A cysteine lies on a strand just short of the target's C-terminus, with a valine, an isoleucine and a phenylalanine close by in the chain. The target was a DUF2693 domain-containing protein from a Flavobacteriales bacterium, and the sequence used may be only one domain of it. The binder was a nanobody (VHH) of 113 residues.

Target sequence: MNLVKETVAQMKGIPEEKELVEALQKAIFEITFNKLDGEERIMTCTKITDMIPEESRPKTDKKAKEGTVTVWDINAKGWRSFRYDRVTKAVPCIF

Starting nanobody: DVQLVESGGGLVQPGGSLRLSCAASESSLSGYNVAWYRQGPGEQRELVAVIITDGNTLYADSVKGRFTISRDNAKNMVYLLMSNLRPEDTAVYYCNRSYPAPWGQGTQVTVSS

The two are predicted to dock like this:
């Protein structure tokens, strides 16, 4: 818990995939990634369960496909997935 | 350097209300997401409420329906209105923003009969 918060506070580059997923469970991020069509997307997102509307929370322990990250898009008010290997920037917005 | 200052805490009975204030020195809060956190005795600091630059808000389940985060850009202030307070809301409350500043001293909220 404290180590994850310290890692989020000190993040200056793109963390390893596992570390990013763990940090998303504790914080809100601005994630920049390239879509398959080459378009750059900037998304404010989180995996903090308590911050997701109750009716939208996952009802099962479905695991993400290898190489993808599934997050709650705060502005679109919906779930989104992106490929980790297409991320160009990951900035914690709220600790 | 930006410095965050929390205020408005105090001793209050269960069911009572308080309004906390978050001020920033040498910087405007209007361009940032701002959040309130709290840390209870022997507990880790936890996220309570967030206000996004577009005005959207998010709340932890434990405070939904009781707490309201708001912002007044003209006064450069962010507030947390806490209603129907319970003993488990007792904590030191802190604010911070996106692109975080150093933590302030916080403001103590104590809910006790």
């Amino acid at each position: 818990m404290n180590l994850v918060k310290e890692t989020v506070a000190q993040m200056k580059g793109i963390p390893e995939e596992k570390e990013l997923v763990e940090a998303l469970q504790k914080a809100i991020f601005e994630i920049t990634f390239n879509k398959l069509d080459g378009e750059e997307r900037i998304m404010t997102c989180t995996k903090i369960t308590d911050m997701i509307p109750e009716e939208s929370r996952p009802k099962t322990d479905k695991k993400a496909k290898e190489g993808t990250v599934t997050v709650w898009d705060i502005n679109a008010k919906g779930w989104r997935s992106f490929r980790y290997d297409r991320v160009t920037k990951a900035v914690p917005c709220i600790f | 350097d930006v410095q965050l200052v929390e205020s408005g805490g105090g001793l209050v009975q269960p069911g009572g209300s308080l309004r906390l204030s978050c001020a920033a020195s040498e910087s405007s809060l209007s361009g940032y997401n701002v959040a309130w956190y709290r840390q209870g005795p022997g507990e880790q600091r936890e996220l309570v409420a967030v206000i996004i630059t577009d005005g959207n808000t998010l709340y932890a389940d434990s405070v939904k329906g009781r707490f309201t985060i708001s912002r007044d850009n003209a006064k450069n202030m962010v507030y947390l209105l806490m209603s129907n307070l319970r003993p488990e809301d007792t904590a030191v409350y802190y604010c911070n923003r996106s692109y975080p500043a150093p933590w302030g001293q916080g403001t103590q909220v104590t809910v006790s009969s």

Every structure and every verdict on binding here was computed, and none was measured. Residues are numbered sequentially along each chain, without an antibody numbering scheme. A script chose the mutations, and each round was built on the running best and compared with it. At the outset that was the starting nanobody, which the prediction could not place reliably on the target.

Round 1 made I52→N/Y59→R in the nanobody's CDR2, where neither old residue had contacts that could be trusted. The variant ranked lower, and its position on the target remained uncertain. Two largely hydrophobic side chains had become polar, one of them charged, but the loss could not be assigned to either.

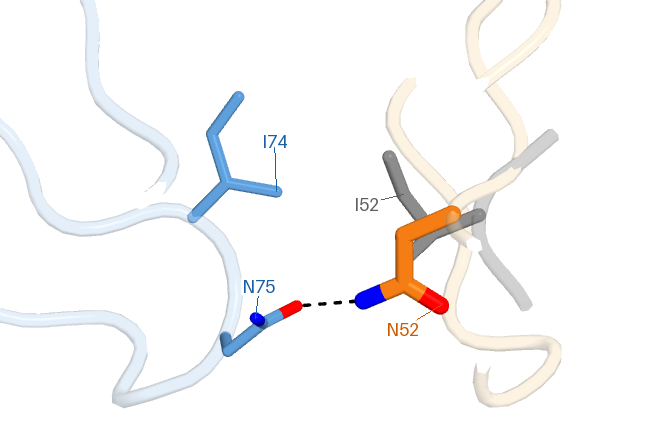
I52→N is shown near the target's I74 and N75, with the old side chain gray, the new one orange and target residues blue. Dashes in these pictures mark polar contacts in a single prediction; only those that persist from model to model count as bonds in the text.

Round 2 tried L58→I, also in CDR2, at a leucine with no established partner. Predicted binding was weaker. Isoleucine has the volume of leucine but branches closer to the backbone. With neither design convincingly docked, there were no contacts to explain why that mattered.

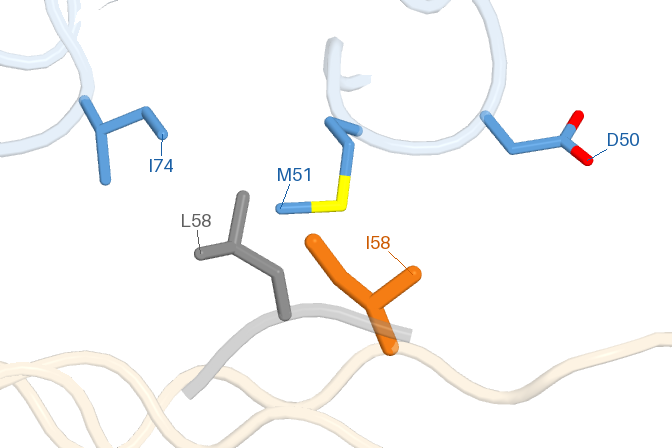
L58→I is shown with the target's D50, M51 and I74.

In round 3 the same leucine took an aromatic ring, L58→F. This mutation was predicted to be damaging. The larger hydrophobic surface did not settle the nanobody into any dependable binding mode.

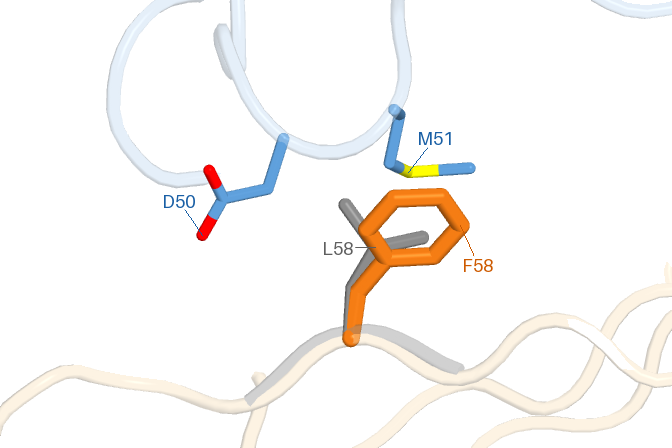
L58→F is shown beside the target's D50 and M51, with the old binder laid onto the new pose.

Round 4 tested L58→Y, again starting from the unplaced leucine. The design ranked below the running best. Tyrosine offers a hydrogen-bonding hydroxyl as well as a ring, but the docking stayed doubtful and no structural reason could be drawn from it.

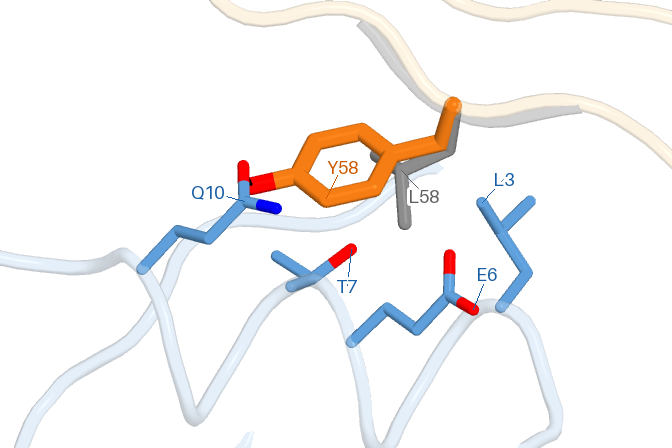
L58→Y is shown near the target's L3, E6, T7 and Q10, with the old binder laid onto the new pose.

Round 5 lengthened a CDR2 side chain by one carbon with V50→L. The valine had no known contacts at this stage. Predicted binding weakened, and the complex was still too uncertain to show why.

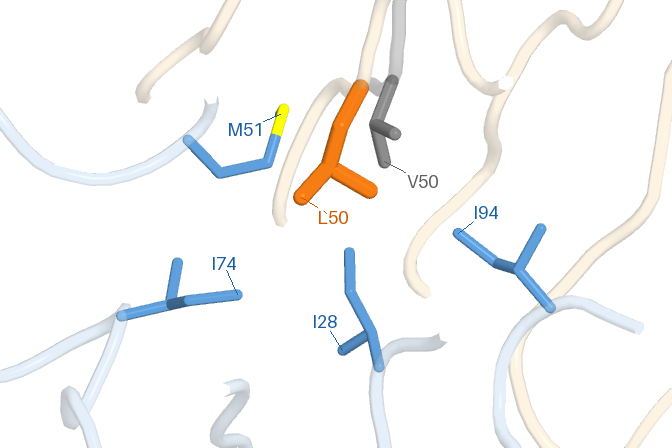
V50→L is shown among the target's I28, M51, I74 and I94.

Round 6 introduced T53→P at another CDR2 residue without an assignable partner. It ranked lower and yielded no reliable placement. Proline restricts the backbone and removes an amide hydrogen, so it may have disturbed the loop, though that was only a guess. The starting sequence remained the running best.

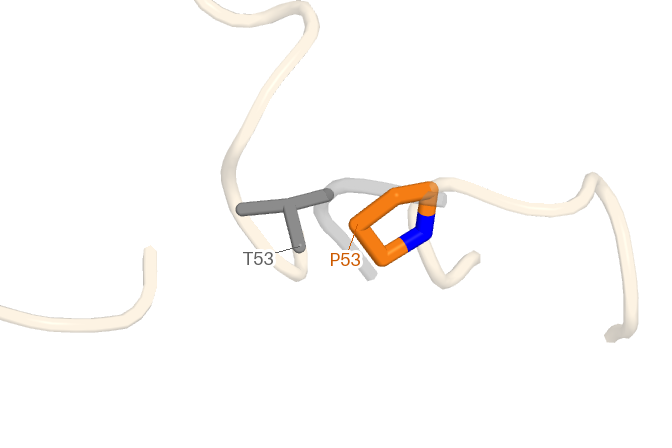
T53→P is shown with no target residue close enough to be drawn.

Round 7 moved to CDR1 with N33→H, replacing an asparagine that likewise had no dependable contacts. The modelled interface improved greatly, and the variant became the running best. The nanobody now had a credible pose, in which its H33 hydrogen-bonded to the target's E30 and lay against the target's T44, C93 and I94, all on strands. Histidine can donate a hydrogen bond to a carboxylate while presenting a flat ring to nonpolar neighbors. That combination probably suited this mixed patch better than the smaller amide did.

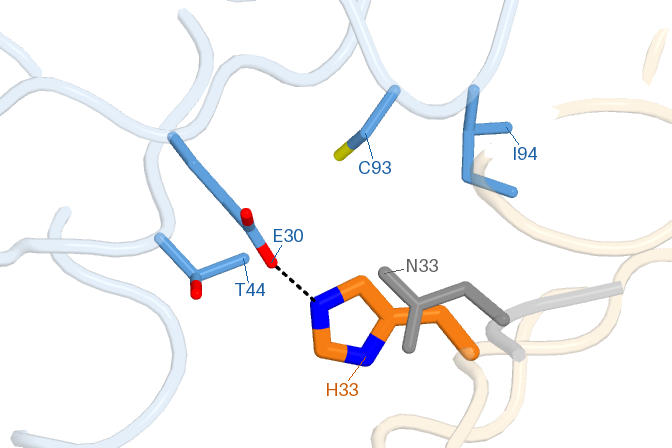
N33→H is shown with the target's E30, T44, C93 and I94.

Round 8 combined D54→E/Y99→P. In CDR2, D54 had only grazed the target's N75, while in CDR3, Y99 had hydrogen-bonded to the target's E30. The pair was predicted to be tolerated, with about the same rank, and was not carried forward. The longer E54 rested on N75, but P99 made no consistent contact. Elsewhere the nanobody's S98 gained a hydrogen bond to the backbone of the target's C93, and its N56 lost one to N75. Gains and losses may have cancelled, so neither mutation could be called neutral on its own.

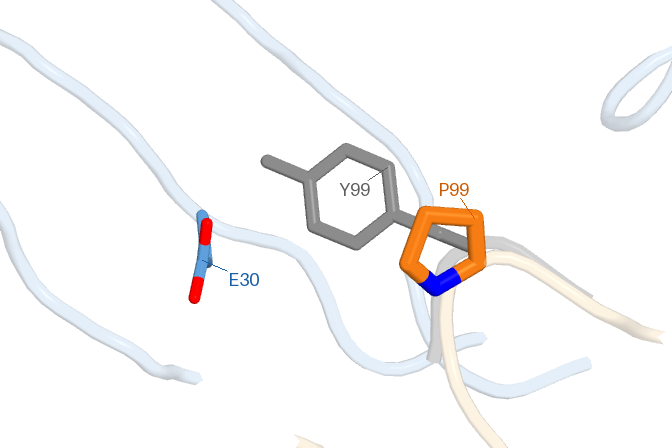
Y99→P is shown with the target's E30.

Round 9 made N56→S in CDR2, shortening the asparagine that hydrogen-bonded to the target's N75. Predicted binding was essentially unchanged, and the running best stood. The serine bonded to the target's K77 instead, while the nanobody's D54 took up a hydrogen bond to N75. The small polar residues of this loop seemed able to trade partners at little cost.

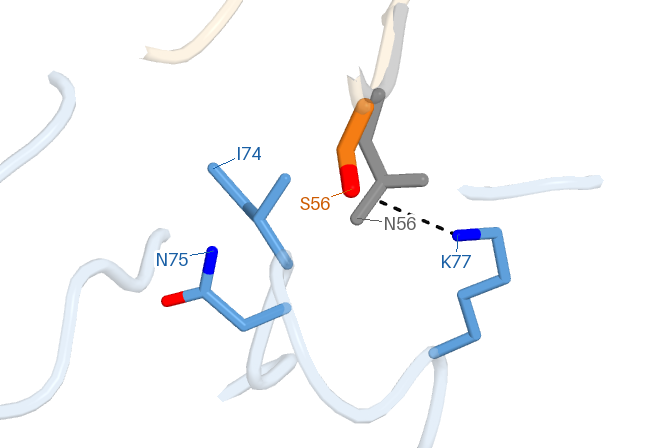
N56→S is shown with the target's I74, N75 and K77.

In round 10 the mutation was I52→T, at a CDR2 isoleucine that leaned on the target's I74. It was predicted to be advantageous and joined N33→H in the running best. T52 kept the I74 contact and also met the target's N75, forming a hydrogen bond with it. The nanobody's H33 gained a hydrogen bond to the target's T44, and its Y99 settled against the target's E30 and C93, although the backbone of framework residue D61 lost its bond to the target's D50. Threonine retains isoleucine's branched shape and adds a hydroxyl, which plausibly matched a loop where a hydrophobic residue adjoins a polar one.

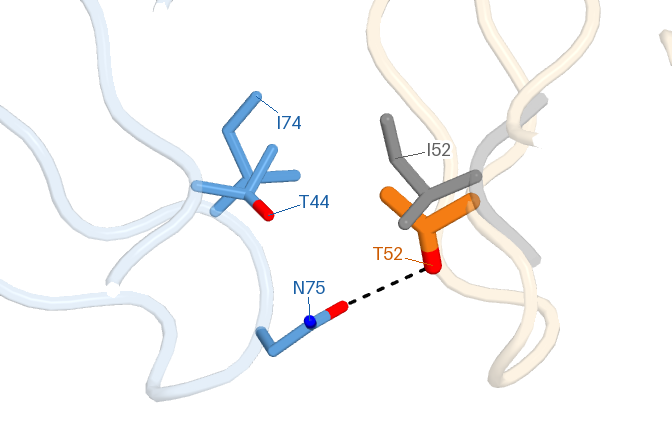
I52→T is shown with the target's T44, I74 and N75.

Round 11 tried A35→W in CDR1, where the alanine made only glancing contact with the target's I94. Predicted binding was much weaker, and the nanobody could no longer be placed with confidence. A light contact need not mean spare room: the gap beside I94 was probably far too small for an indole ring.

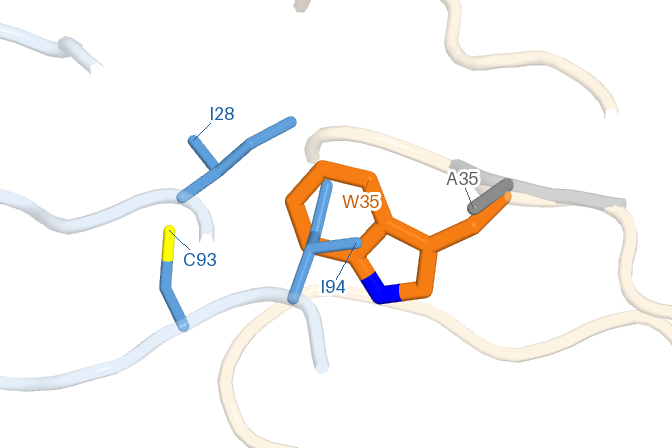
A35→W is shown with the target's I28, C93 and I94, the variant laid onto the earlier design's pose.

Round 12 returned to CDR2 with N56→F. The asparagine both touched the target's N75 and hydrogen-bonded to it. The modelled interface deteriorated sharply. F56 lay against the target's N75 and K77 without a hydrogen bond, and the nanobody's T52 lost its packing against N75. Since serine had been tolerated here, the likely trouble was a bulky nonpolar ring among polar partners.

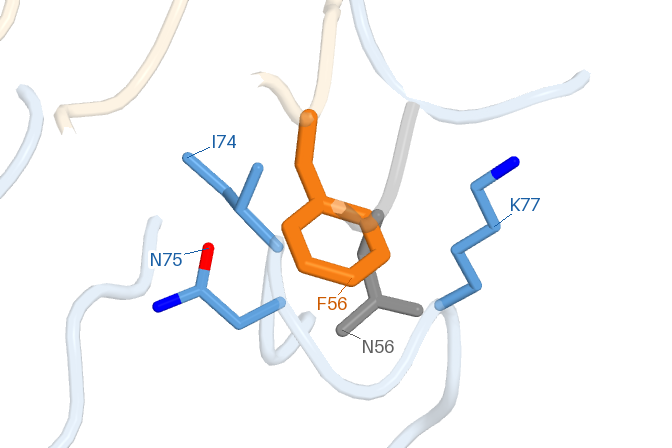
N56→F is shown with the target's I74, N75 and K77.

Round 13 removed a CDR3 side chain with S98→G, where the serine had rested on the target's C93. The variant ranked lower. Glycine only brushed the target's C93 and I94, and the nanobody's neighboring Y99 lost both its hydrogen bond and its packing with the target's E30. In CDR2, D54 gained a hydrogen bond to the target's N75 while T52 lost packing there. The added flexibility may have loosened CDR3, spreading the cost beyond the mutated residue.

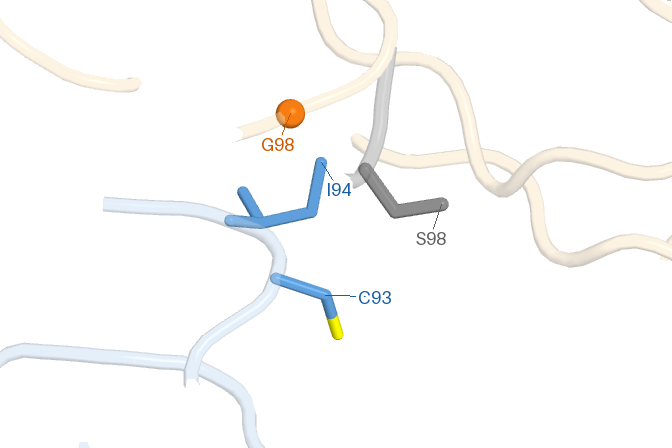
S98→G is shown with the target's C93 and I94, with the old binder laid onto the new pose.

Round 14 applied L58→F to the current running best, in which the leucine sat against the target's M51 and I74. The mutation was predicted to be severely damaging, and the pose became unreliable. Both target residues are hydrophobic, so the problem was more likely shape than polarity, with a rigid ring unable to fit where leucine had. Aromatic residues had also fared poorly at this position in the starting design.

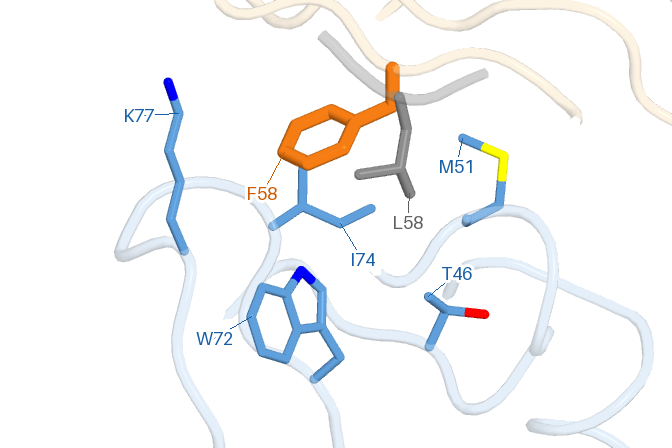
L58→F is shown with the target's T46, M51, W72, I74 and K77.

Round 15 paired N56→S/L58→I. The nanobody's N56 had been touching and hydrogen-bonding to the target's N75, and its L58 lay against the target's M51 and I74. Predicted binding was stronger, and both mutations entered the running best. S56 kept the N75 interactions and also reached I74, while I58 retained the leucine's partners. The nanobody's D54 gained a hydrogen bond to N75, and its S98 came against the target's I94.

A smaller residue at 56 and a reshaped one at 58 may have let CDR2 sit more snugly. Neither could claim the credit, because on earlier backgrounds N56→S alone had made no difference and L58→I alone had ranked lower. The value of a mutation can depend on the sequence around it.

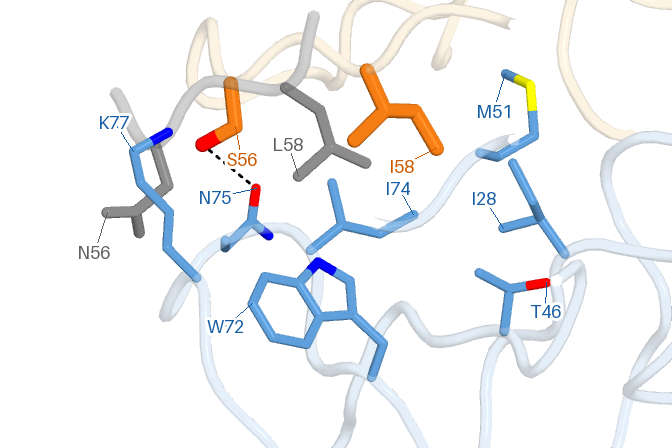
N56→S/L58→I is shown with the target's I28, T46, M51, W72, I74, N75 and K77.

Round 16 tested T52→Y, at the threonine that contacted the target's I74 and N75 and hydrogen-bonded to the latter. The design ranked far lower and had no trustworthy pose. Tyrosine also carries a hydroxyl, but at the far end of a ring, where it probably overshot N75 while the ring crowded the target's loop.

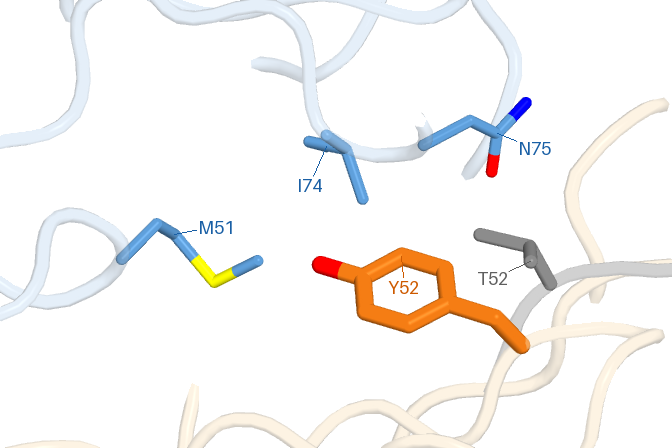
T52→Y is shown with the target's M51, I74 and N75.

Round 17 made V50→I/S56→E. The nanobody's V50 nestled against the target's I28 and I94, and its S56 met the target's I74 and N75, with a hydrogen bond to N75. The modelled interface deteriorated badly, leaving no dependable placement. Extra bulk at 50 or a longer, charged side chain at 56 could have been responsible. Larger residues had ranked lower at both positions before, but this pair did not separate the two.

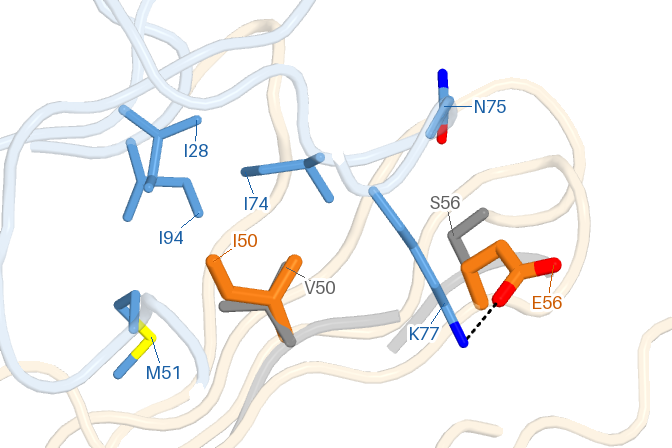
V50→I/S56→E is shown with the target's I28, M51, I74, N75, K77 and I94.

The best design overall was the one from round 15, carrying N33→H/I52→T/N56→S/L58→I. It ranked far above the start, and its interface was predicted with confidence.

Final nanobody: DVQLVESGGGLVQPGGSLRLSCAASESSLSGYHVAWYRQGPGEQRELVAVITTDGSTIYADSVKGRFTISRDNAKNMVYLLMSNLRPEDTAVYYCNRSYPAPWGQGTQVTVSS

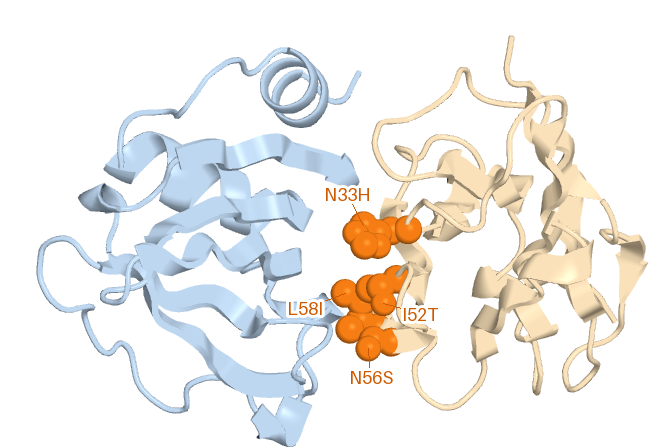
The whole final complex is shown with the target pale blue, the binder pale orange and the side chains that differ from the start as orange spheres.

On the target's strands, the predictions favored a histidine at nanobody position 33, hydrogen-bonded to E30 and T44 and resting on I94. This was the mutation with the largest predicted gain. CDR3 supported it, with S98 against the target's C93 and I94, and P100 against the target's F95. The nanobody's Y99 hydrogen-bonded to the target's E30, covered V91 and C93, and paired backbone to backbone with C93, although its own contribution was never isolated.

Around the target's I74 and N75, the predictions favored short polar side chains: threonine at nanobody position 52, serine or asparagine at 56, and the original aspartate at 54. The target's I28, M51, I74 and I94 were met by modest aliphatic residues, namely the nanobody's V50, I58 and framework L47. Other framework contacts went untested. The backbone of the nanobody's R45 bonded to the target's K5, and its D61 formed a salt bridge with the target's R57 and had regained a backbone hydrogen bond with the target's D50, despite their like charges.

Above all, the predictions disfavored bulk, since an aromatic residue at nanobody position 35, 52, 56 or 58 was heavily penalized once a pose existed. They also argued against glycine at 98 and, less certainly, against anything larger than valine at 50.